Client: The target is ribonuclease VapC: MTTAFRCVVDASVAIKQFIRDPLSEKTIELFALLVEPETEFLVPDLFYIEMANILWKYLRAGQLTARQVQEALTFLEGYPLWVFSTVPLMREAVNLGIAYNLTAYDGSYVALAKRLDAPLLTLDRKLFEALATSSLAVFWFDDFPIP

The starting nanobody is: QVQLVESGGGLVQAGGSLRLSCAASGRTSSLNTMGWFRQAPGKEREIVGAINRRIGSTYYADSVRGRVTISRDYAQNTVYLQMNSLKPEDTAVYYCAALKLPFISSLTPENPDVYWGQGTQVTVSS

The two are predicted to dock like this:
């Protein structure tokens, strides 16, 4: 009997699926958990534009081809992520930004994780360190064991 | 770390059907792209088709379109190639291929990151 796994992922983690990186394999393994119907990966809707922007930067730098970027976008469209509007998150995102010196963008991920009682997995050092002394469940993905 | 084993090859009459299987073992949770290639005598290895294991999207080469279907059994880490209306020209060694990244366009013989099986012979008699 396995316990359902839920997490909020941010773009710093998710992008590793599409590039050659020491954490690429671990990130692919994380997202492979979505084969289980009880597994839920939760994101604010801005996640998609953040991913598109990162992929565009890799294309511009010559590290991905245009065809690879299109394949990555198709992959992201097909993934069964739970997508949440940022409209109901924005007030708490600002409050968290005030409390922990975060951007509203980062605050939206933290607000979602807090609201849904789910761990936030990140590879954004500034976000992780800003919350290091808090009681919020924000984890450095490199150290997080794949359930 | 990843091993691919093909099965299901053999001799079949023209017009017949055959189903090939590719069982993956090892760290299979990290494989996003799998596919099938074939190599006839004196020819270069060519793609038959591919599938993205996570979202199920497929690609088929024009030479086999409409006659083959790639499917997956994610729980058993297996990918299948169903071939119908076989022709003598389909005679070849069929190879399973896999890649961690989710790019069918990167599933190529020139990419050193591609894992390959040992191959299974398919012979179509006239």
């Amino acid at each position: 009997m396995t316990t359902a796994f839920r997490c909020v992922v941010d773009a710093s983690v998710a992008i590793k699926q599409f590039i050659r990186d020491p954490l690429s394999e671990k990130t692919i393994e994380l997202f492979a958990l979505l084969v289980e119907p009880e597994t839920e990966f939760l994101v604010p809707d801005l996640f998609y534009i953040e991913m598109a922007n990162i992929l565009w930067k890799y294309l511009r730098a010559g590290q991905l081809t245009a065809r690879q970027v299109q394949e990555a976008l198709t992959f992201l469209e097909g993934y069964p992520l739970w997508v949440f509007s940022t409209v109901p998150l924005m007030r708490e995102a600002v409050n968290l930004g005030i409390a922990y010196n975060l951007t509203a963008y980062d605050g939206s991920y933290v607000a979602l994780a807090k609201r849904l009682d789910a761990p936030l997995l990140t590879l954004d050092r500034k976000l992780f360190e800003a919350l290091a002394t808090s009681s919020l469940a924000v984890f450095w993905f490199d150290d997080f064991p794949i359930p | 770390q990843v091993q691919l084993v093909e099965s299901g090859g053999g001799l079949v009459q023209a017009g017949g059907s055959l189903r090939l299987s590719c069982a993956a073992s090892g760290r299979t949770s990290s494989l996003n792209t799998m596919g099938w290639f074939r190599q006839a005598p004196g020819k270069e290895r060519e793609i038959v088709g591919a599938i993205n294991r996570r979202i199920g999207s497929t690609y088929y080469a024009d030479s086999v379109r409409g006659r083959v279907t790639i499917s997956r059994d994610y729980a058993q880490n297996t990918v299948y190639l169903q071939m119908n209306s076989l022709k003598p020209e389909d005679t070849a060694v069929y190879y399973c291929a896999a890649l961690k990244l989710p790019f069918i366009s990167s599933l190529t013989p020139e990419n050193p990151d591609v894992y390959w099986g040992q191959g299974t012979q398919v012979t179509v008699s006239s």

Consultant: Every structure and binding outcome here comes from computation rather than experiment.

Client: Numbering each chain sequentially, if I104G were made in the binder, would binding suffer?

Consultant: Yes, predicted binding suffers badly. Ile104, in CDR3, makes a backbone hydrogen bond to the target's Glu71, and with glycine no reliable binding arrangement emerges. Glycine's flexibility may unsettle the loop that presents this bond.

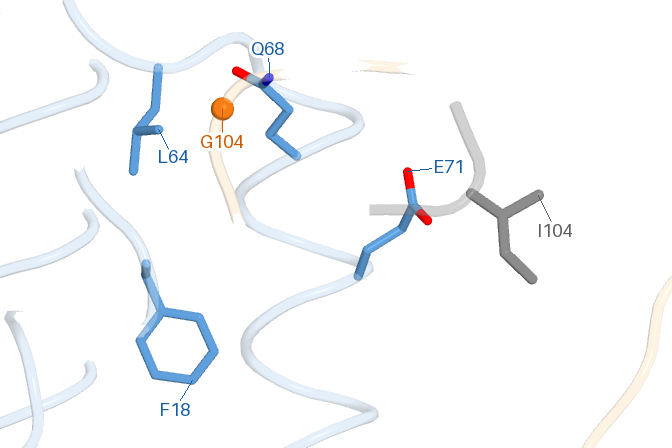
I104G overlaid on the earlier pose, with the old side chain gray, the new residue orange, and target Phe18, Leu64, Gln68 and Glu71 blue. Each close-up shows one of several predicted models, with close polar atoms joined by dashes; a bond that most other predictions lack is treated as absent in the text.

Client: Is I104N deleterious to binding?

Consultant: Yes, severely so in the prediction, and the binder's placement is again uncertain. Asparagine could offer the same backbone bond, so isoleucine's branched, nonpolar side chain probably helps shape the loop.

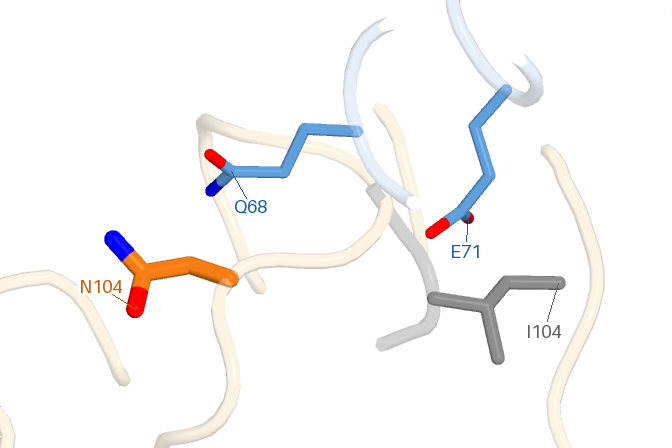
I104N overlaid on the earlier pose, beside target Gln68 and Glu71.

Client: Does N52S+R54F+F103L+S105E compromise recognition?

Consultant: Yes, modelled recognition is heavily compromised. In the incumbent, Asn52 and Arg54 of CDR2 lie against target Phe75, while the binder's Phe103 meets target Phe18 and its Ser105 hydrogen-bonds to target Glu71. The variant has no dependable pose, and no single edit can be blamed.

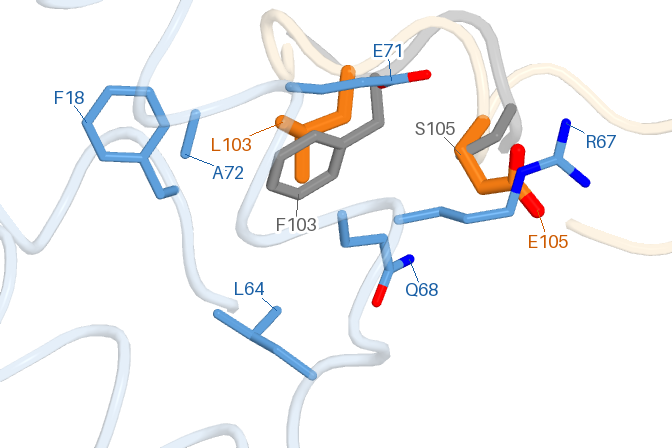
F103L and S105E among target Phe18, Arg67, Gln68 and Glu71.

Client: Does the D113P variant bind less or more avidly than the incumbent?

Consultant: Far less avidly, by prediction. Asp113 in CDR3 forms a salt bridge with target Arg20. Proline removes the charge and constrains the backbone, either of which could explain why no convincing complex forms.

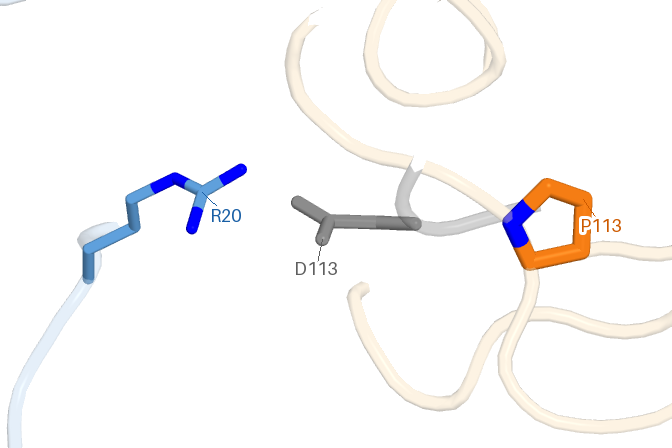
D113P beside target Arg20.

Client: With S29K, would you call the result a stronger or weaker binder?

Consultant: Stronger, as computed, so it becomes the incumbent. In this CDR1 position, serine and lysine alike only graze target Ile28, Glu29 and Ala32, so the contacts don't explain the gain. A positive charge may suit the acidic surface nearby.

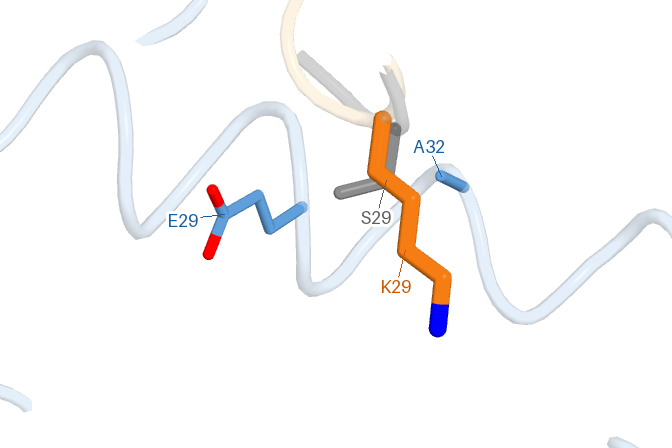
S29K near target Glu29 and Ala32.

Client: Would you keep the S105Y variant or drop it?

Consultant: Drop it; predicted binding falls sharply. The binder's Ser105 hydrogen-bonds to target Glu71 through both backbone and side chain. Tyrosine rests against target Arg67 and Glu71 without those bonds, suggesting that bulk is a poor substitute for a small, well-placed hydroxyl.

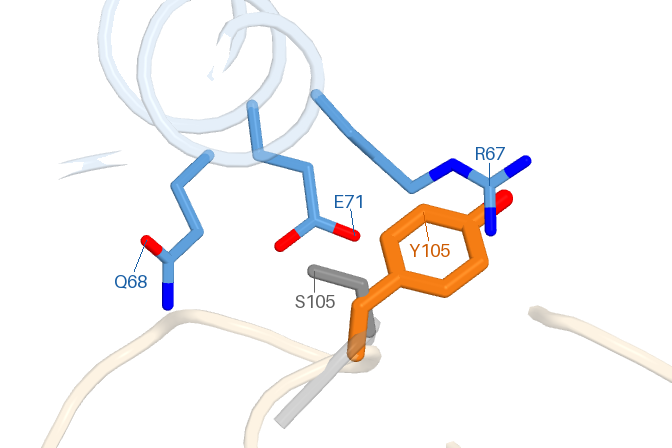
S105Y with target Arg67, Gln68 and Glu71.

Client: If R27E+R54Q+S105E+D113N were made, would binding suffer?

Consultant: Yes, it is expected to suffer greatly. Reversing the charge of binder Arg27 removes its salt bridges to target Glu25 and Glu29, and binder Asn113 touches target Arg20 without the former charge pairing. The binder's Gln54 still meets target Ala32 and Phe75, while its Glu105 trades the side-chain bond to target Glu71 for one to Thr65. The lost salt bridges are a plausible cause, though not an isolated one.

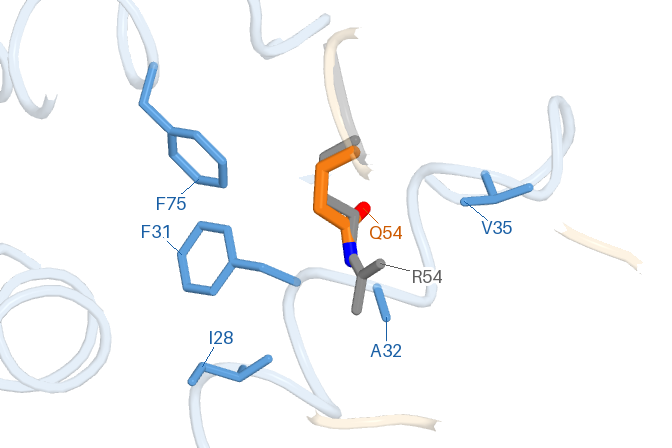
R54Q near target Ala32, Val35 and Phe75.

Client: Is K29F+N52L+P102N+D113E deleterious?

Consultant: Yes, strongly deleterious in the model, which cannot place the binder with confidence. The incumbent's Pro102 nestles against target Phe18 and Phe75, and a polar, more flexible asparagine may suit those rings poorly. The other edits could also contribute.

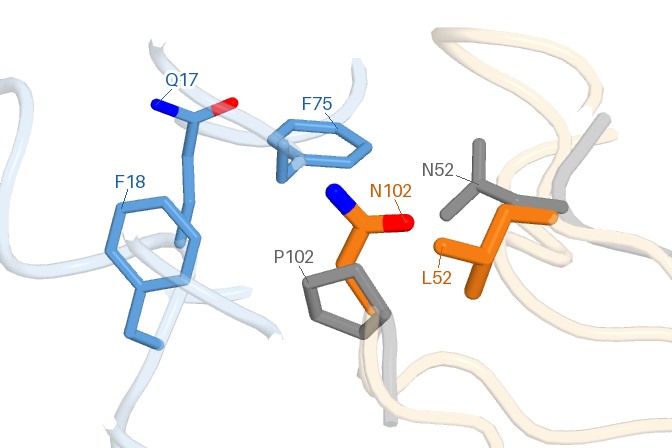
P102N and N52L overlaid on the earlier pose, with target Gln17, Phe18 and Phe75.

Client: Does N52F compromise recognition?

Consultant: Yes, predicted recognition declines. Phenylalanine keeps asparagine's contact with target Phe75 and adds Glu71, but binder Ile55 loses target Thr74 and binder Phe103 loses target Glu71. The larger ring may displace its neighbours.

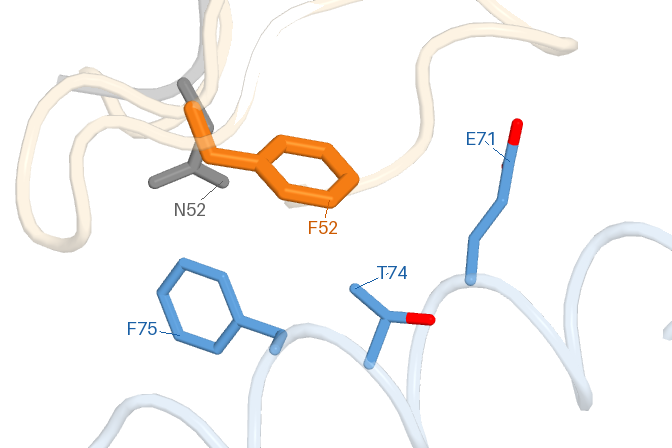
N52F beside target Glu71, Thr74 and Phe75.

Client: Does S30T+L101M bind less or more avidly than the incumbent?

Consultant: More avidly, by prediction, and both edits carry forward. The binder's Thr30 keeps serine's contact with target Glu25 and adds Ile28. Its Met101 keeps leucine's contact with target Phe18 and reaches Ile19. An extra methyl and a longer, flexible chain both plausibly extend nonpolar contact, but their contributions can't be separated.

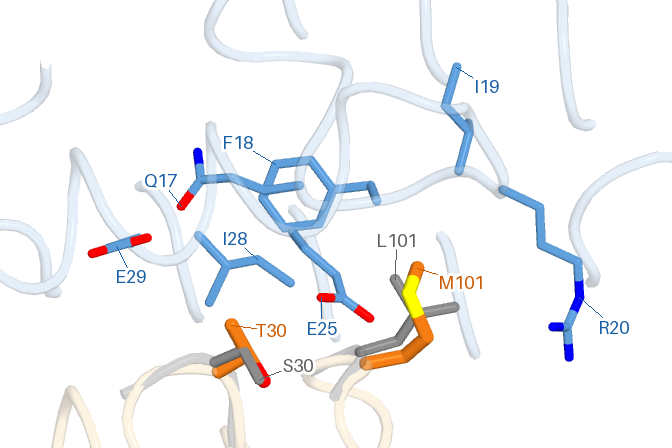
L101M and S30T with target Phe18, Ile19, Glu25 and Ile28.

Client: Would K29L+I55T give a stronger or weaker binder?

Consultant: Much weaker, as modelled. Binder Leu29 reaches target Val35, but Thr55 in CDR2 only skims target Thr74, Phe75 and Gly78, where isoleucine sat snugly. Some contacts with target Glu25 and Ala32 also go. A smaller, polar residue probably covers the Phe75 patch poorly, although either edit could be responsible.

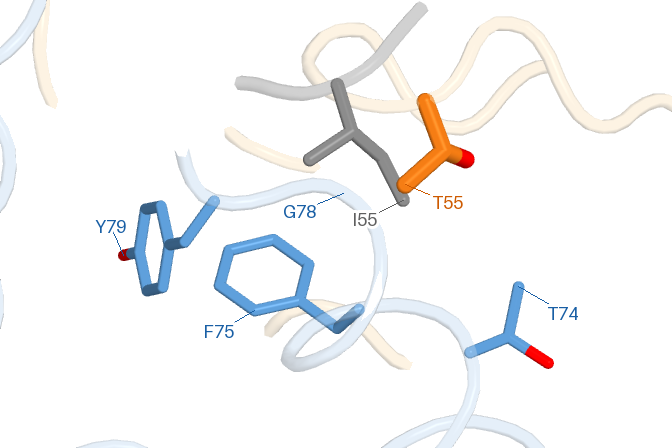
I55T facing target Thr74, Phe75, Gly78 and Tyr79.

Client: Would you keep F103L or drop it?

Consultant: Either way; predicted binding hardly shifts, so the incumbent stays. Leucine retains phenylalanine's contacts with target Phe18, Gln68, Glu71 and Ala72, giving up Leu64. Elsewhere, binder Arg27 and Thr30 let go of target Glu25, and binder Arg54 of target Ala32. An aromatic ring seems unnecessary here.

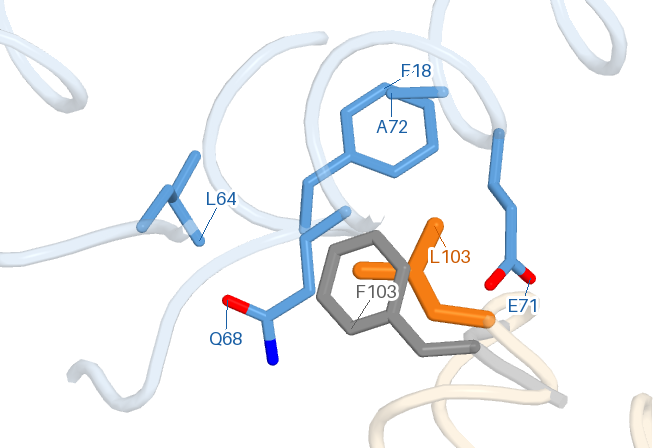
F103L among target Phe18, Leu64, Gln68, Glu71 and Ala72.

Client: If N32W+P102Y were made, would binding suffer?

Consultant: Yes, computed binding suffers greatly, with no trustworthy pose. The binder's Asn32 and Pro102 both lie against target Phe75, and the proline also meets target Phe18. Large aromatics may overcrowd that space, or the loop may need proline's rigidity.

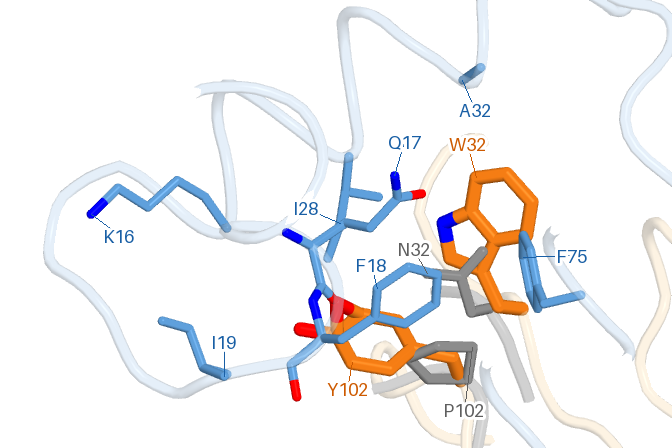
P102Y and N32W near target Gln17, Phe18, Ile28 and Phe75.

Client: Is N52F+Y59H+F103L+S106D deleterious?

Consultant: No; it is predicted to be advantageous and becomes the incumbent. Binder Phe52 spans target Glu71 and Phe75, while binder Leu103 holds target Phe18, Gln68 and Ala72 but releases Leu64 and Glu71. The binder's Asp106 preserves serine's hydrogen bond to target Gln68, and its His59, like the tyrosine, makes no lasting contact.

Elsewhere, binder Lys29 gains target Val35 and binder Asn111 hydrogen-bonds to target Arg20, while the contacts with target Glu25 and Ala32 lost under F103L go again. Alone, in earlier incumbents, N52F was unfavorable and F103L neutral, so the gain may come from the other edits or from the combination.

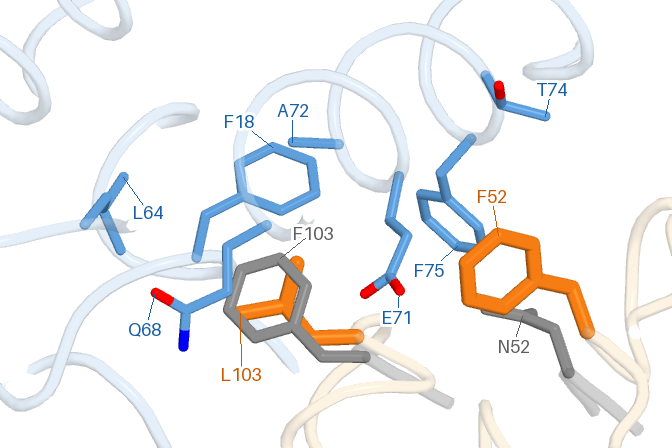
F103L and N52F with target Phe18, Gln68, Glu71, Ala72 and Phe75.

Client: Does L103D compromise recognition?

Consultant: Yes, drastically in the prediction, leaving no credible complex. Binder Leu103 sits against target Phe18, Gln68 and Ala72. Burying aspartate's charge there, close to target Glu71, is probably costly.

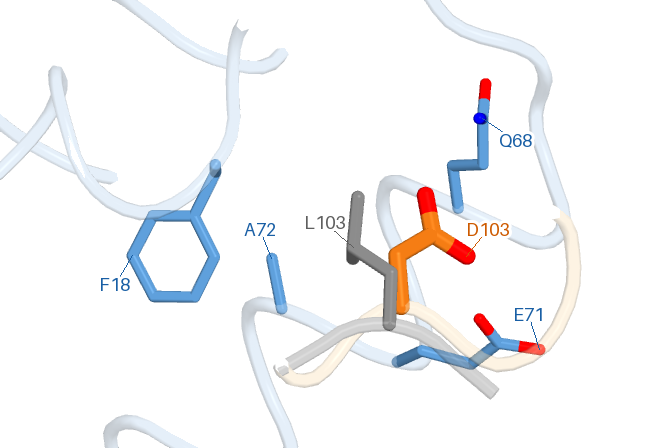
L103D overlaid on the earlier pose, with target Phe18, Gln68, Glu71 and Ala72.

Client: Does I55Y+L103P bind less or more avidly than the incumbent?

Consultant: Far less avidly, as computed, and its position on the target is unresolved. Tyrosine may be too large where binder Ile55 meets target Thr74, Phe75 and Gly78. Proline may bend CDR3 and forfeit leucine's contact with target Phe18. Either could account for the loss.

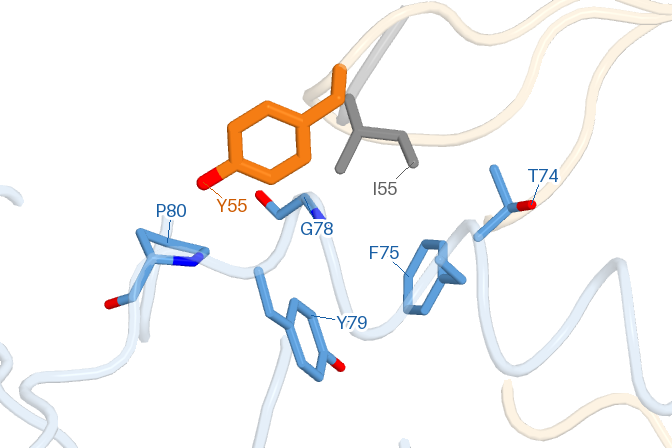
I55Y overlaid on the earlier pose, against target Thr74, Phe75, Gly78 and Tyr79.

Client: Would K29Y+M101V make a stronger or weaker binder?

Consultant: Weaker, by prediction. The incumbent's Lys29 touches target Val35 and forms a salt bridge with target Glu36; tyrosine exchanges these for target Ala32. Binder Val101 loses methionine's hold on target Phe18 and Ile19, merely brushing Gln17 and Ile28. Lost charge, shorter reach or both may matter, even though binder Leu103 gains contact with target Glu71.

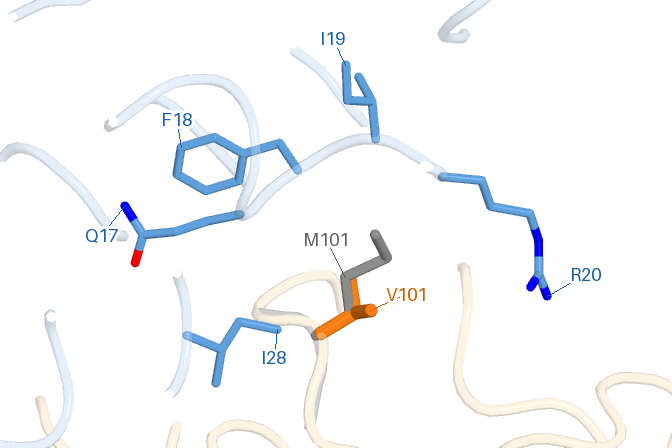
M101V near target Gln17, Phe18, Ile19 and Ile28.

Client: Would you keep L103V or drop it?

Consultant: Drop it; modelled binding falls steeply. Valine keeps leucine's contact with target Gln68 but loses Phe18 and Ala72, and binder Arg54 parts from target Tyr79. Being nonpolar is apparently not enough without the length to reach.

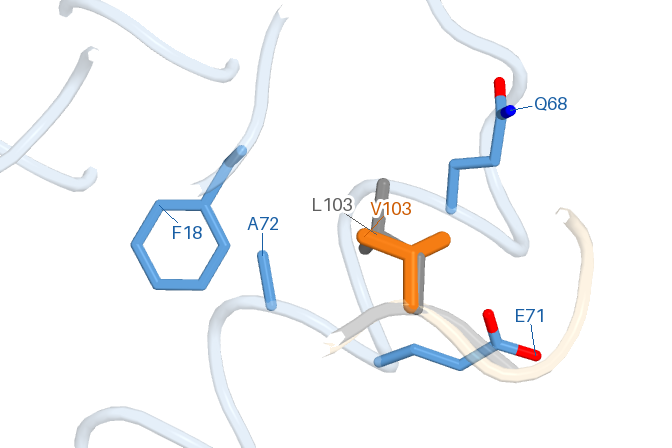
L103V with target Phe18, Gln68, Glu71 and Ala72.

Client: Which design comes out best overall?

Consultant: The one carrying S29K+S30T+N52F+Y59H+L101M+F103L+S106D. Its interface is confidently modelled, and it is predicted to bind far better than the start: QVQLVESGGGLVQAGGSLRLSCAASGRTKTLNTMGWFRQAPGKEREIVGAIFRRIGSTHYADSVRGRVTISRDYAQNTVYLQMNSLKPEDTAVYYCAALKMPLISDLTPENPDVYWGQGTQVTVSS

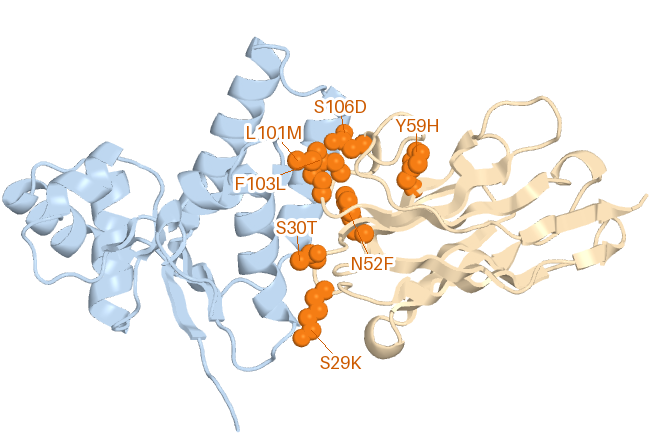
The whole final complex, with the target pale blue, the binder pale orange, and side chains that differ from the start as orange spheres.

Client: What does this target want from a binder?

Consultant: The predictions favor closely fitted nonpolar cover over the target's Phe18, Ile19 and Phe75. On the binder, that means long, flexible Met101, compact Pro102, leucine or phenylalanine at 103, and Ile55. Its Phe52 is favored only in combination.

They also favor hydrogen bonds from binder Ile104 and Ser105 to target Glu71, and from serine or aspartate at binder position 106 to target Gln68. Complementary charges surround these: binder Arg27, Lys29 and Lys100 pair with target Glu29, Glu36 and Glu25 respectively, and binder Asp113 with target Arg20.

Single edits to the binder argue against aspartate or valine at 103, glycine or asparagine at 104, tyrosine at 105 and proline at 113. Less certainly, combined edits argue against reversing the charge at 27, shortening 55 or 101, and placing large aromatics at 32, 55 or 102.